The target is an AraC family ligand binding domain-containing protein from Mucispirillum.

Target sequence: MVLKFDLINPMEMDAPRDGKGKAFSFPYDILKGLDGKIKAFNHMRLEENSAIGYHQHIDDLEIYVITEGHGIYNDNGKEVEVTKNDVMLCNKGEHHGLASKNGKLDFIAVIIG

Starting antibody Fv, with VH and VL each numbered sequentially: VH: EVQLQESGPSLVKPSQTLSLTCSVTGDYVSSSDSSWIRKFPGNKLEYMGYIDFYGYKQYHPSLKSRISITRDTSKNQHYLQLSSVTTEDTATYYCANDDGAYWGEGTLVTVSA VL: DIVLTQSPATLSVTPGDSVSLSCRASQSVIYYLHWYQQKSHESPRLLIKYAFILASGIPSRFSGSGSGTDFTLSINSVETEDFGMYFCQQSRNPPSTFGGGTKLEIK

Computed backbone of the complex, before any changes:
């Protein structure tokens, strides 16, 4: 099975997770619940000057994979610059956030738990 | 085990605001999609709207001026408010999580003078 | 809004019969079509998601097929516990909508 990006209805969001600016979610909805393990599998886009707010994962974990652009990742309170091909893990009980830097930021977000 | 339970009034007067609470155990509203559905007399189901784990909201267009779906992640609850009710709003109200994977027991709300 | 038309409105069967329930969409929903069962005095129960994926805990006698605008729920060898209402739902285009339902009753 091939899931075509162009068939995904985007979801426009203001200030996701009490962040700032504007974001788009492109969910691969059929993957939700895959093998009882995948809670979400989304392509994400942060517009310029936008952020997913700092938040905690309690009984799940989240992985980001940057596909295009530059960002500032908040890793449990420590800010780290990220760019294409960088992978971020927020493990169970940890906190994270992600902001775009100097333009749009595209990434894959996967929640497992 | 994931469990959902609706609570709120069973009788509401016309022009008042209907307020319902969905209490969730065995899962977290911060990591799930939360929705409200109602069933009218005559077995007609209506998807009223949802709030996703990013905080994105979507409402049925016919309800958009009167509906609010919110959540409190610290209490692990989500809420329905429907203002300016009429007898046409008499229905059984269900909360549901994760695209209908989990449903509450439903609560009958009668709108009557 | 996408209108979902379910047929037949009522289906009377003997336990052991195999049946098919139809759901037709007013425009393509691709595979964003889900099936629910609702027995008397119970909440809806998800049976099939995304046209053909069996939901967790659902017996294998239930199956779904179709894509685009024409969808079928099949029940192989109906059991007495299967009678009740069956609803289809689309989640392709907001607002999400339900069909009018098919009542499956024991003859």
């Amino acid at each position: 099975m091939v899931l075509k990006f162009d068939l995904i209805n985007p979801m426009e969001m203001d200030a996701p997770r009490d962040g700032k600016g504007k974001a788009f979610s492109f969910p691969y909805d059929i993957l939700k619940g895959l093998d009882g393990k995948i809670k979400a599998f989304n392509h994400m886009r942060l517009e310029e000057n936008s952020a997913i707010g700092y938040h905690q994962h309690i009984d799940d974990l989240e992985i980001y994979v940057i596909t295009e652009g530059h960002g500032i990742y908040n890793d449990n309170g420590k800010e780290v610059e990220v760019t294409k091909n960088d992978v971020m893990l927020c493990n169970k009980g940890e906190h994270h956030g992600l902001a775009s830097k100097n333009g749009k930021l595209d990434f894959i977000a996967v929640i497992i738990g | 085990e994931v469990q959902l339970q609706e609570s709120g009034p069973s009788l509401v007067k016309p022009s008042q605001t209907l307020s319902l609470t969905c209490s969730v155990t065995g899962d977290y509203v911060s990591s799930s999609d939360s929705s409200w559905i109602r069933k009218f007399p005559g077995n007609k189901l209506e998807y009223m709207g949802y709030i996703d784990f990013y905080g994105y909201k979507q409402y049925h267009p016919s309800l958009k001026s009167r509906i609010s779906i919110t959540r409190d992640t610290s209490k692990n609850q989500h809420y329905l408010q429907l203002s300016s009710v009429t007898t046409e709003d008499t229905a059984t109200y269900y909360c549901a999580n994760d695209d209908g994977a989990y449903w509450g027991e439903g609560t009958l709300v009668t709108v009557s003078a | 809004d996408i209108v979902l038309t379910q047929s037949p409105a009522t289906l009377s069967v003997t336990p052991g019969d195999s049946v098919s329930l139809s759901c037709r969409a007013s425009q393509s929903v691709i595979y964003y079509l889900h099936w629910y069962q609702q027995k008397s005095h119970e909440s809806p129960r998800l049976l099939i998601k995304y046209a053909f994926i069996l939901a967790s805990g659902i017996p294998s006698r239930f199956s779904g097929s179709g894509s685009g605008t024409d969808f079928t729920l099949s029940i192989n060898s109906v059991e007495t516990e299967d009678f009740g209402m069956y609803f289809c739902q689309q989640s392709r285009n907001p607002p999400s909508t339900f069909g009018g339902g098919t009542k499956l009753e024991i003859k």

All structures and binding outcomes here come from computational prediction, not from measurement.

The first mutant, VH S31L with VL Y32R, is predicted to form a far worse interface than the starting design. Originally, VH S31 hydrogen bonds to target D60 and VL Y32 lies against target D29. Leucine cannot make that side-chain bond, while arginine might seem a natural partner for an aspartate. The mutant has no reliable modelled pose, however, so we cannot tell which replacement does the damage.

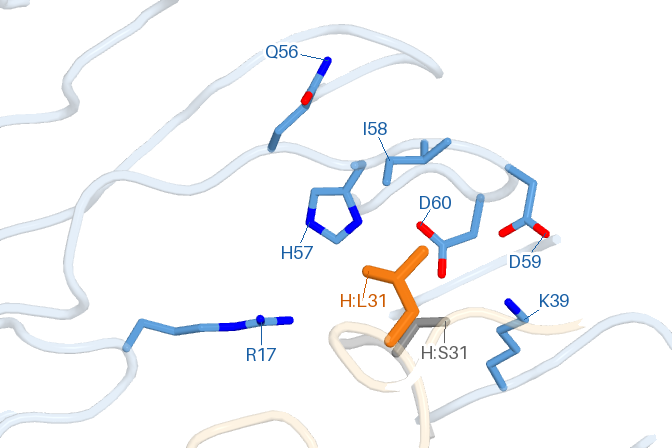
VH S31L near target R17, K39, D59 and D60, with the old side chain in gray, the new one in orange and target residues in blue. Throughout, dashed lines are the polar contacts of just the one model drawn; the text goes by what most predictions agree on, which may be fewer bonds.

If we introduce VH D27G/S30T, predicted binding holds about steady. D27 only grazes target K39, and glycine makes no lasting contact. T30 keeps the hydrogen bond that S30 makes to target R17, as befits a bond made by the backbone. VH S31 gains a bond to target D59 and VH F53 packs against R17, but neither brings a net benefit, and we keep the starting design.

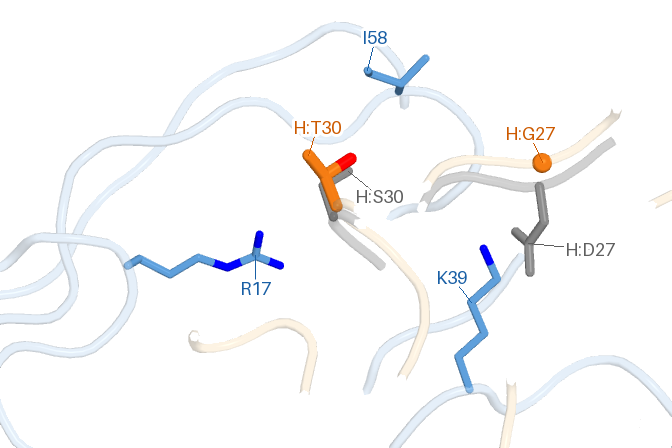
VH D27G/S30T with target R17, K39 and I58.

The mutant combining VH Y28L and VL Y32F is modelled as associating far less readily than the starting design. Y28 rests on target I58 and D59, and Y32 on target D29. Both replacements remove a hydroxyl, and leucine also gives up the broad aromatic face. Either loss could matter, but the new pose is too uncertain to interpret.

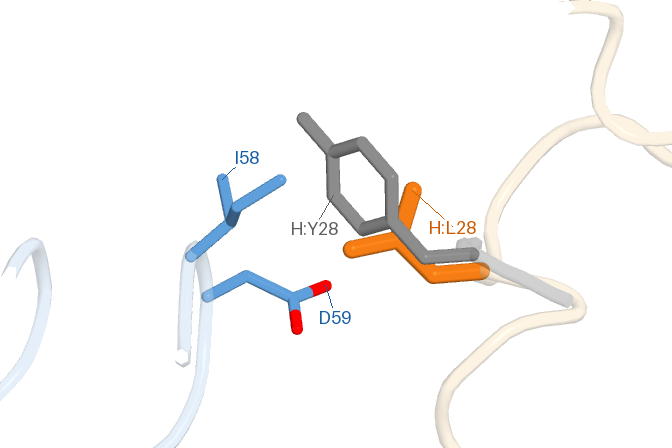
VH Y28L beside target I58 and D59.

Once VH F53Y and VL Y50D are made, the binder is predicted to grip more loosely. F53 packs against target A40 and I111, a nonpolar spot that may not welcome a hydroxyl. VL Y50 covers target D29 and I30 and hydrogen bonds to the D29 backbone, so an aspartate there could both lose packing and repel D29. These remain guesses, because no dependable pose emerges.

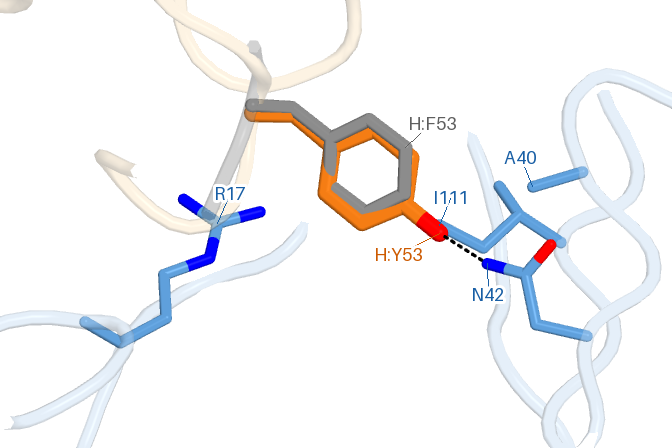
VH F53Y among target R17, A40, N42 and I111.

One would expect VH Y56Q to bind about as tightly as the starting design. The tyrosine lies across target M11, E12 and M13. Glutamine keeps only the M13 packing but adds a hydrogen bond to the backbone of target D14, while VL R92 gains one to target N9. Polar contacts appear to make up for the lost packing, and the replacement is not kept.

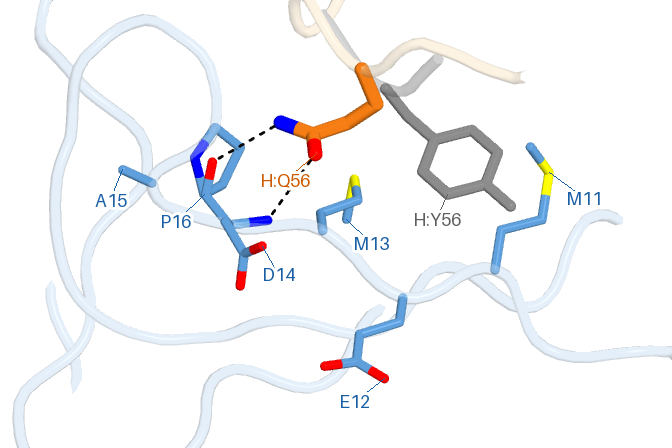
VH Y56Q along target M11 to P16.

For VH D27S with VL Y32Q, the predicted interface is about as good as the original. S27 brushes target D59 instead of K39, and Q32 retains only a faint contact with target D29. The VH S31 bond to target D59 and the VH F53 packing on target R17 appear again. The starting design stays, though the ring at VL 32 now looks dispensable.

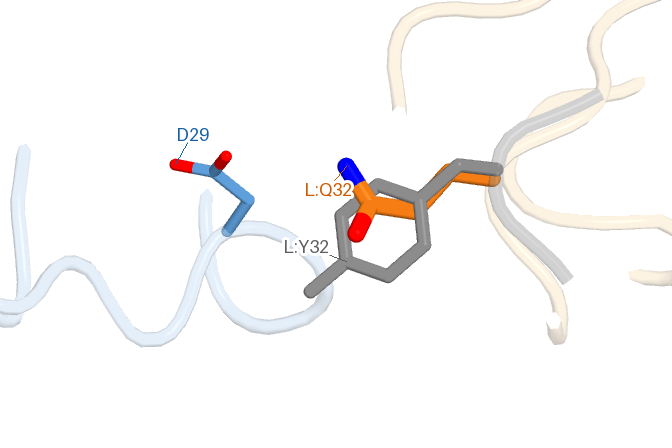
VL Y32Q next to target D29.

Introducing VH F53L with VL Y32N gives tighter predicted binding. Both new side chains actually touch less. Where F53 packs on target A40 and I111 and bonds through its backbone to target R17, L53 only skims R17 and I111, and N32 hardly reaches target D29. The neighboring VH Y54, however, gains a hydrogen bond to target N42. A smaller residue at 53 may let the loop settle, although neither replacement is tested alone. This becomes the best design so far.

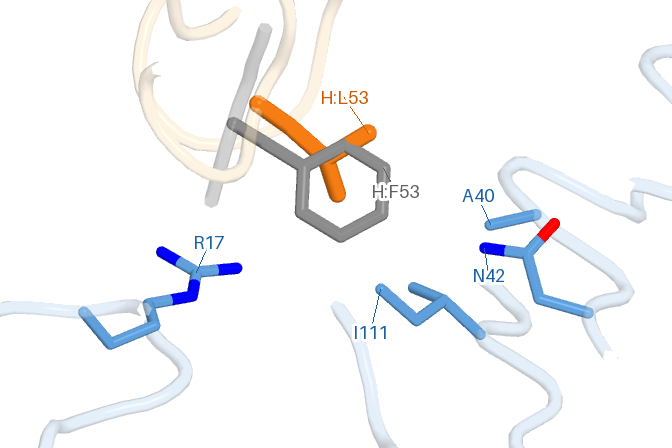
VH F53L with target R17, A40, N42 and I111.

With VH Y50F added, the binder is predicted to associate more readily than the best design so far. Both rings make only glancing contact with target M11, so the contacts do not explain the gain. Perhaps removing a hydroxyl beside methionine spares the cost of burying a polar group. We carry F50 forward.

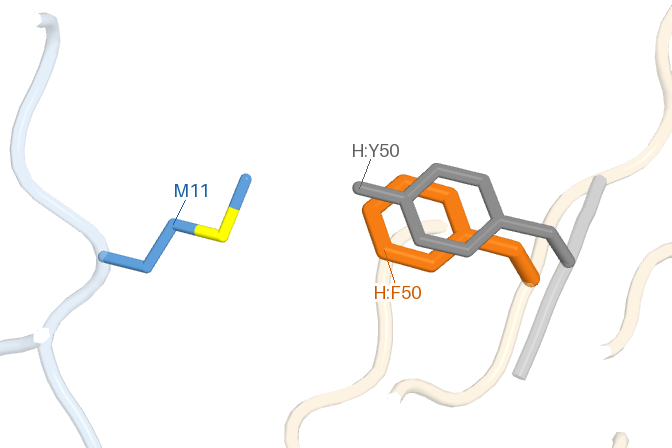
VH Y50F near target M11.

Once VH Y56D is made, the modelled grip is looser than that of the best design so far. Like glutamine earlier, aspartate gives up target M11 and E12, keeps M13 and bonds to the D14 backbone. Unlike glutamine, it brings a negative charge near the acidic E12 and D14, which plausibly explains the difference. A new bond from VH S31 to target K39 and packing of VH L53 on target I111 do not compensate, so Y56 stays.

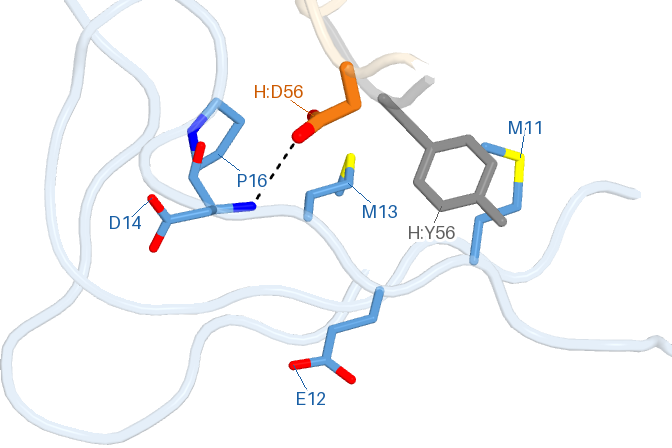
VH Y56D with target M11, E12, M13, D14 and P16.

We would expect VH D52L to bind far more weakly than the best design so far. Locally it looks attractive, since leucine packs on target M11, which aspartate scarcely touches. But its neighbors shift: VH Y54 gains a bond to target E62, and VH L53 packs on target I111 while losing the backbone bond to target R17 that it makes in the best design so far. D52 may therefore shape CDR-H2, a reminder that a residue can matter with almost no target contact.

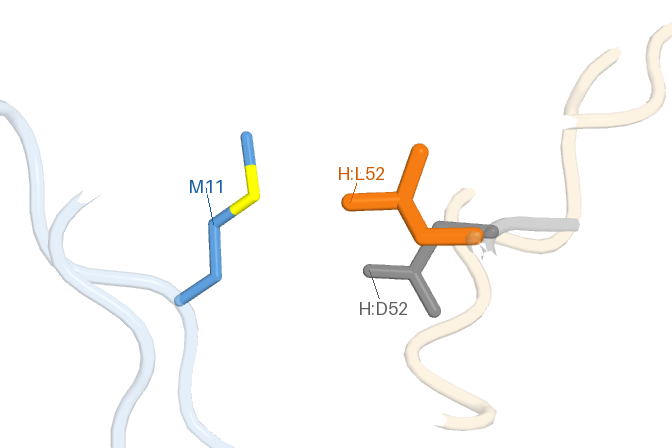
VH D52L beside target M11.

The interface of VH Y54R is predicted to be worse than that of the best design so far. Tyrosine packs on target M13 and M44, pairs backbone to backbone with R17 and hydrogen bonds to N42. Arginine keeps that packing and pairing, leans on R17 and forms a salt bridge with target E62, but misses N42. The VH D27 salt bridge to target K39 and the VH S31 bond to target D60 also disappear. One new ion pair seems too little to repay these losses.

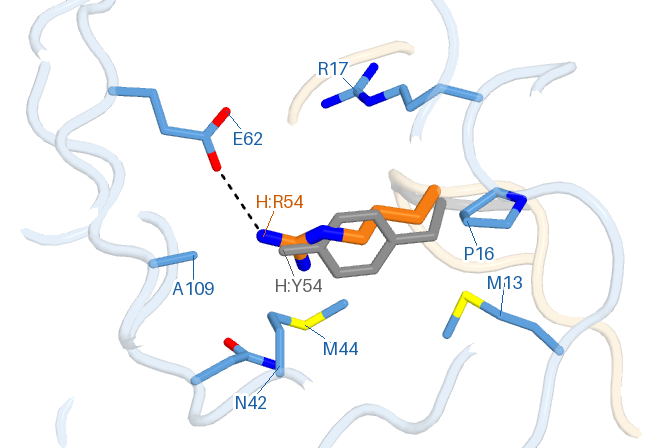
VH Y54R among target M13, R17, N42, M44 and E62.

If we introduce VH Y54E instead, we see far looser predicted binding. Glutamate forms a salt bridge with target R17 but sits near the like-charged E62 and loses all of the tyrosine's contacts. VH D27 and S31 again lose target K39 and D60, although S31 picks up D59 and VH L53 packs on I111. With methionines and both charges nearby, this site seems to suit a large neutral ring, and Y54 stays.

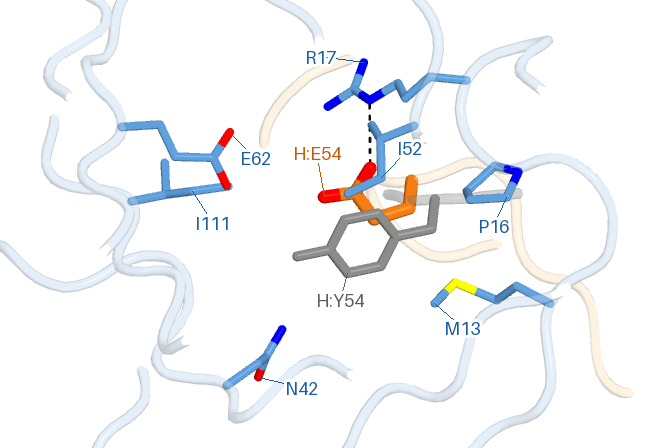
VH Y54E among target M13, R17, N42 and E62.

The VL R92L mutant is modelled as associating far less readily than the best design so far. R92 hydrogen bonds to the backbone of target L7 and uses its own backbone to bond to target N9. Leucine makes neither bond and only brushes N9. Arginine's reach and hydrogen-bond donors probably anchor this edge of the interface, so it remains.

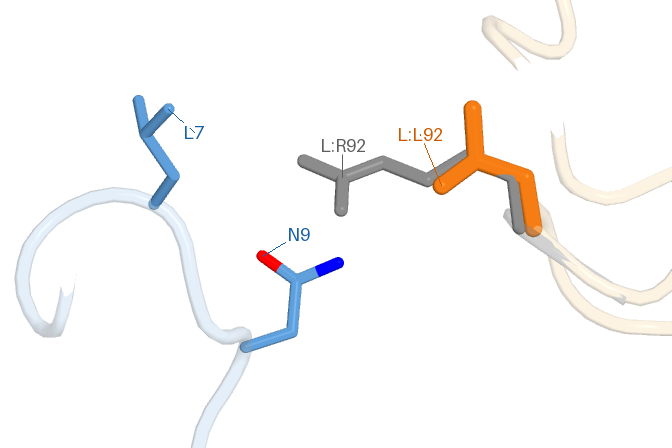
VL R92L near target L7 and N9.

Once VH V29I/S32T is in place, the binder is predicted to grip more tightly than the best design so far. Neither position makes a persistent target contact before or after. Each replacement adds one carbon, which might firm up CDR-H1 and the contacting residues on it, but the contacts offer no direct explanation. Both are carried forward as a pair.

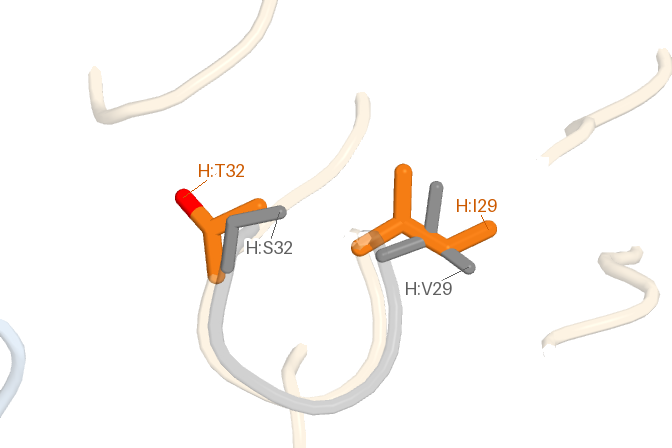
VH V29I/S32T, with no target residue close enough to be drawn.

One would expect VL K49L/Y50K to bind more weakly than the best design so far. Leucine loses the hydrogen bond from K49 to the backbone of target K32. K50 still packs on target I30, but trades the ring's packing on D29 for a backbone bond, and VL I53 loses I30. There are gains too: VH F50 packs on target M11, VL N32 bonds to D29, and VH D99 no longer sits close to D29's like charge. The losses apparently outweigh them, and the pair is dropped.

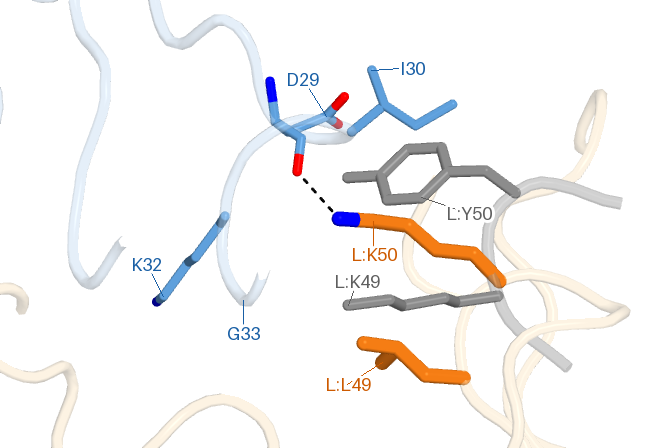
VL K49L/Y50K with target D29, I30, K32 and G33.

For VH S31L/D99N, the predicted interface is far worse than that of the best design so far. L31 presses against target D60 instead of hydrogen bonding to it. N99 escapes the like charge of target D29 but gives up the salt bridge and packing with target K32. VH D98 picks up a salt bridge to K32, and VH D27 no longer crowds target D59, without rescuing the mutant. S31L appears in two very poor mutants, which makes it suspect, though it is never tested alone.

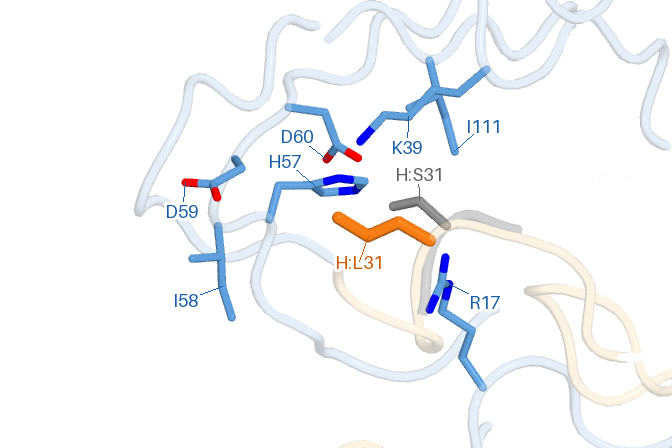
VH S31L near target R17, K39, D59 and D60.

The best design overall carries VH V29I/S32T/Y50F/F53L and VL Y32N. It is predicted to bind far better than the starting design, with a confidently modelled interface.

Final sequence: VH: EVQLQESGPSLVKPSQTLSLTCSVTGDYISSTDSSWIRKFPGNKLEYMGFIDLYGYKQYHPSLKSRISITRDTSKNQHYLQLSSVTTEDTATYYCANDDGAYWGEGTLVTVSA VL: DIVLTQSPATLSVTPGDSVSLSCRASQSVIYNLHWYQQKSHESPRLLIKYAFILASGIPSRFSGSGSGTDFTLSINSVETEDFGMYFCQQSRNPPSTFGGGTKLEIK

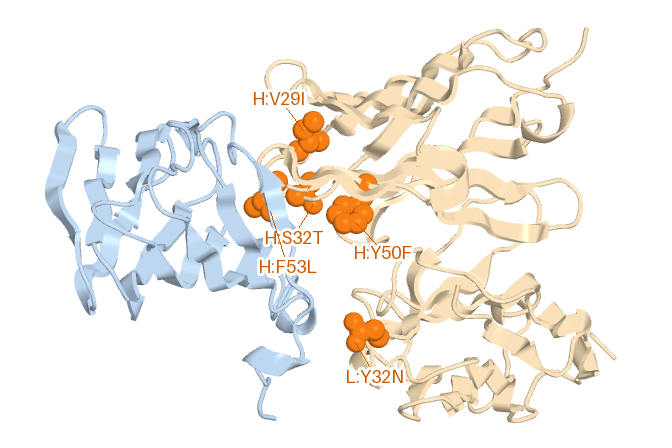
The final complex, with the target in pale blue, the binder in pale orange and the side chains that differ from the start as orange spheres.

The predictions favor a binder that covers the target's methionines with neutral rings and meets its polar groups precisely. VH Y54 is central, engaging target M13, R17, N42 and M44, and neither charge tried serves as well. VH 56, over target M11 to M13, accepts tyrosine or glutamine but disfavors aspartate. Nearby, the preference is for phenylalanine at VH 50, aspartate at VH 52 and arginine at VL 92, which bonds to target L7 and N9.

Evidence from paired replacements is less certain. It favors keeping VH Y28 on target I58 and D59, a small hydrogen bonder at VH 31 for target D60, and VL Y50 over target D29 and I30. Target K32 is met by VL K49 and by the acidic VH D33 and D99, though D33 is untested. Leucine at VH 53 with asparagine at VL 32, and slightly larger residues at VH 29 and 32, are also favored. Above all, the predictions argue against replacing hydrogen-bonding or loop-supporting residues with leucine, and against adding a charge just because an opposite one lies nearby.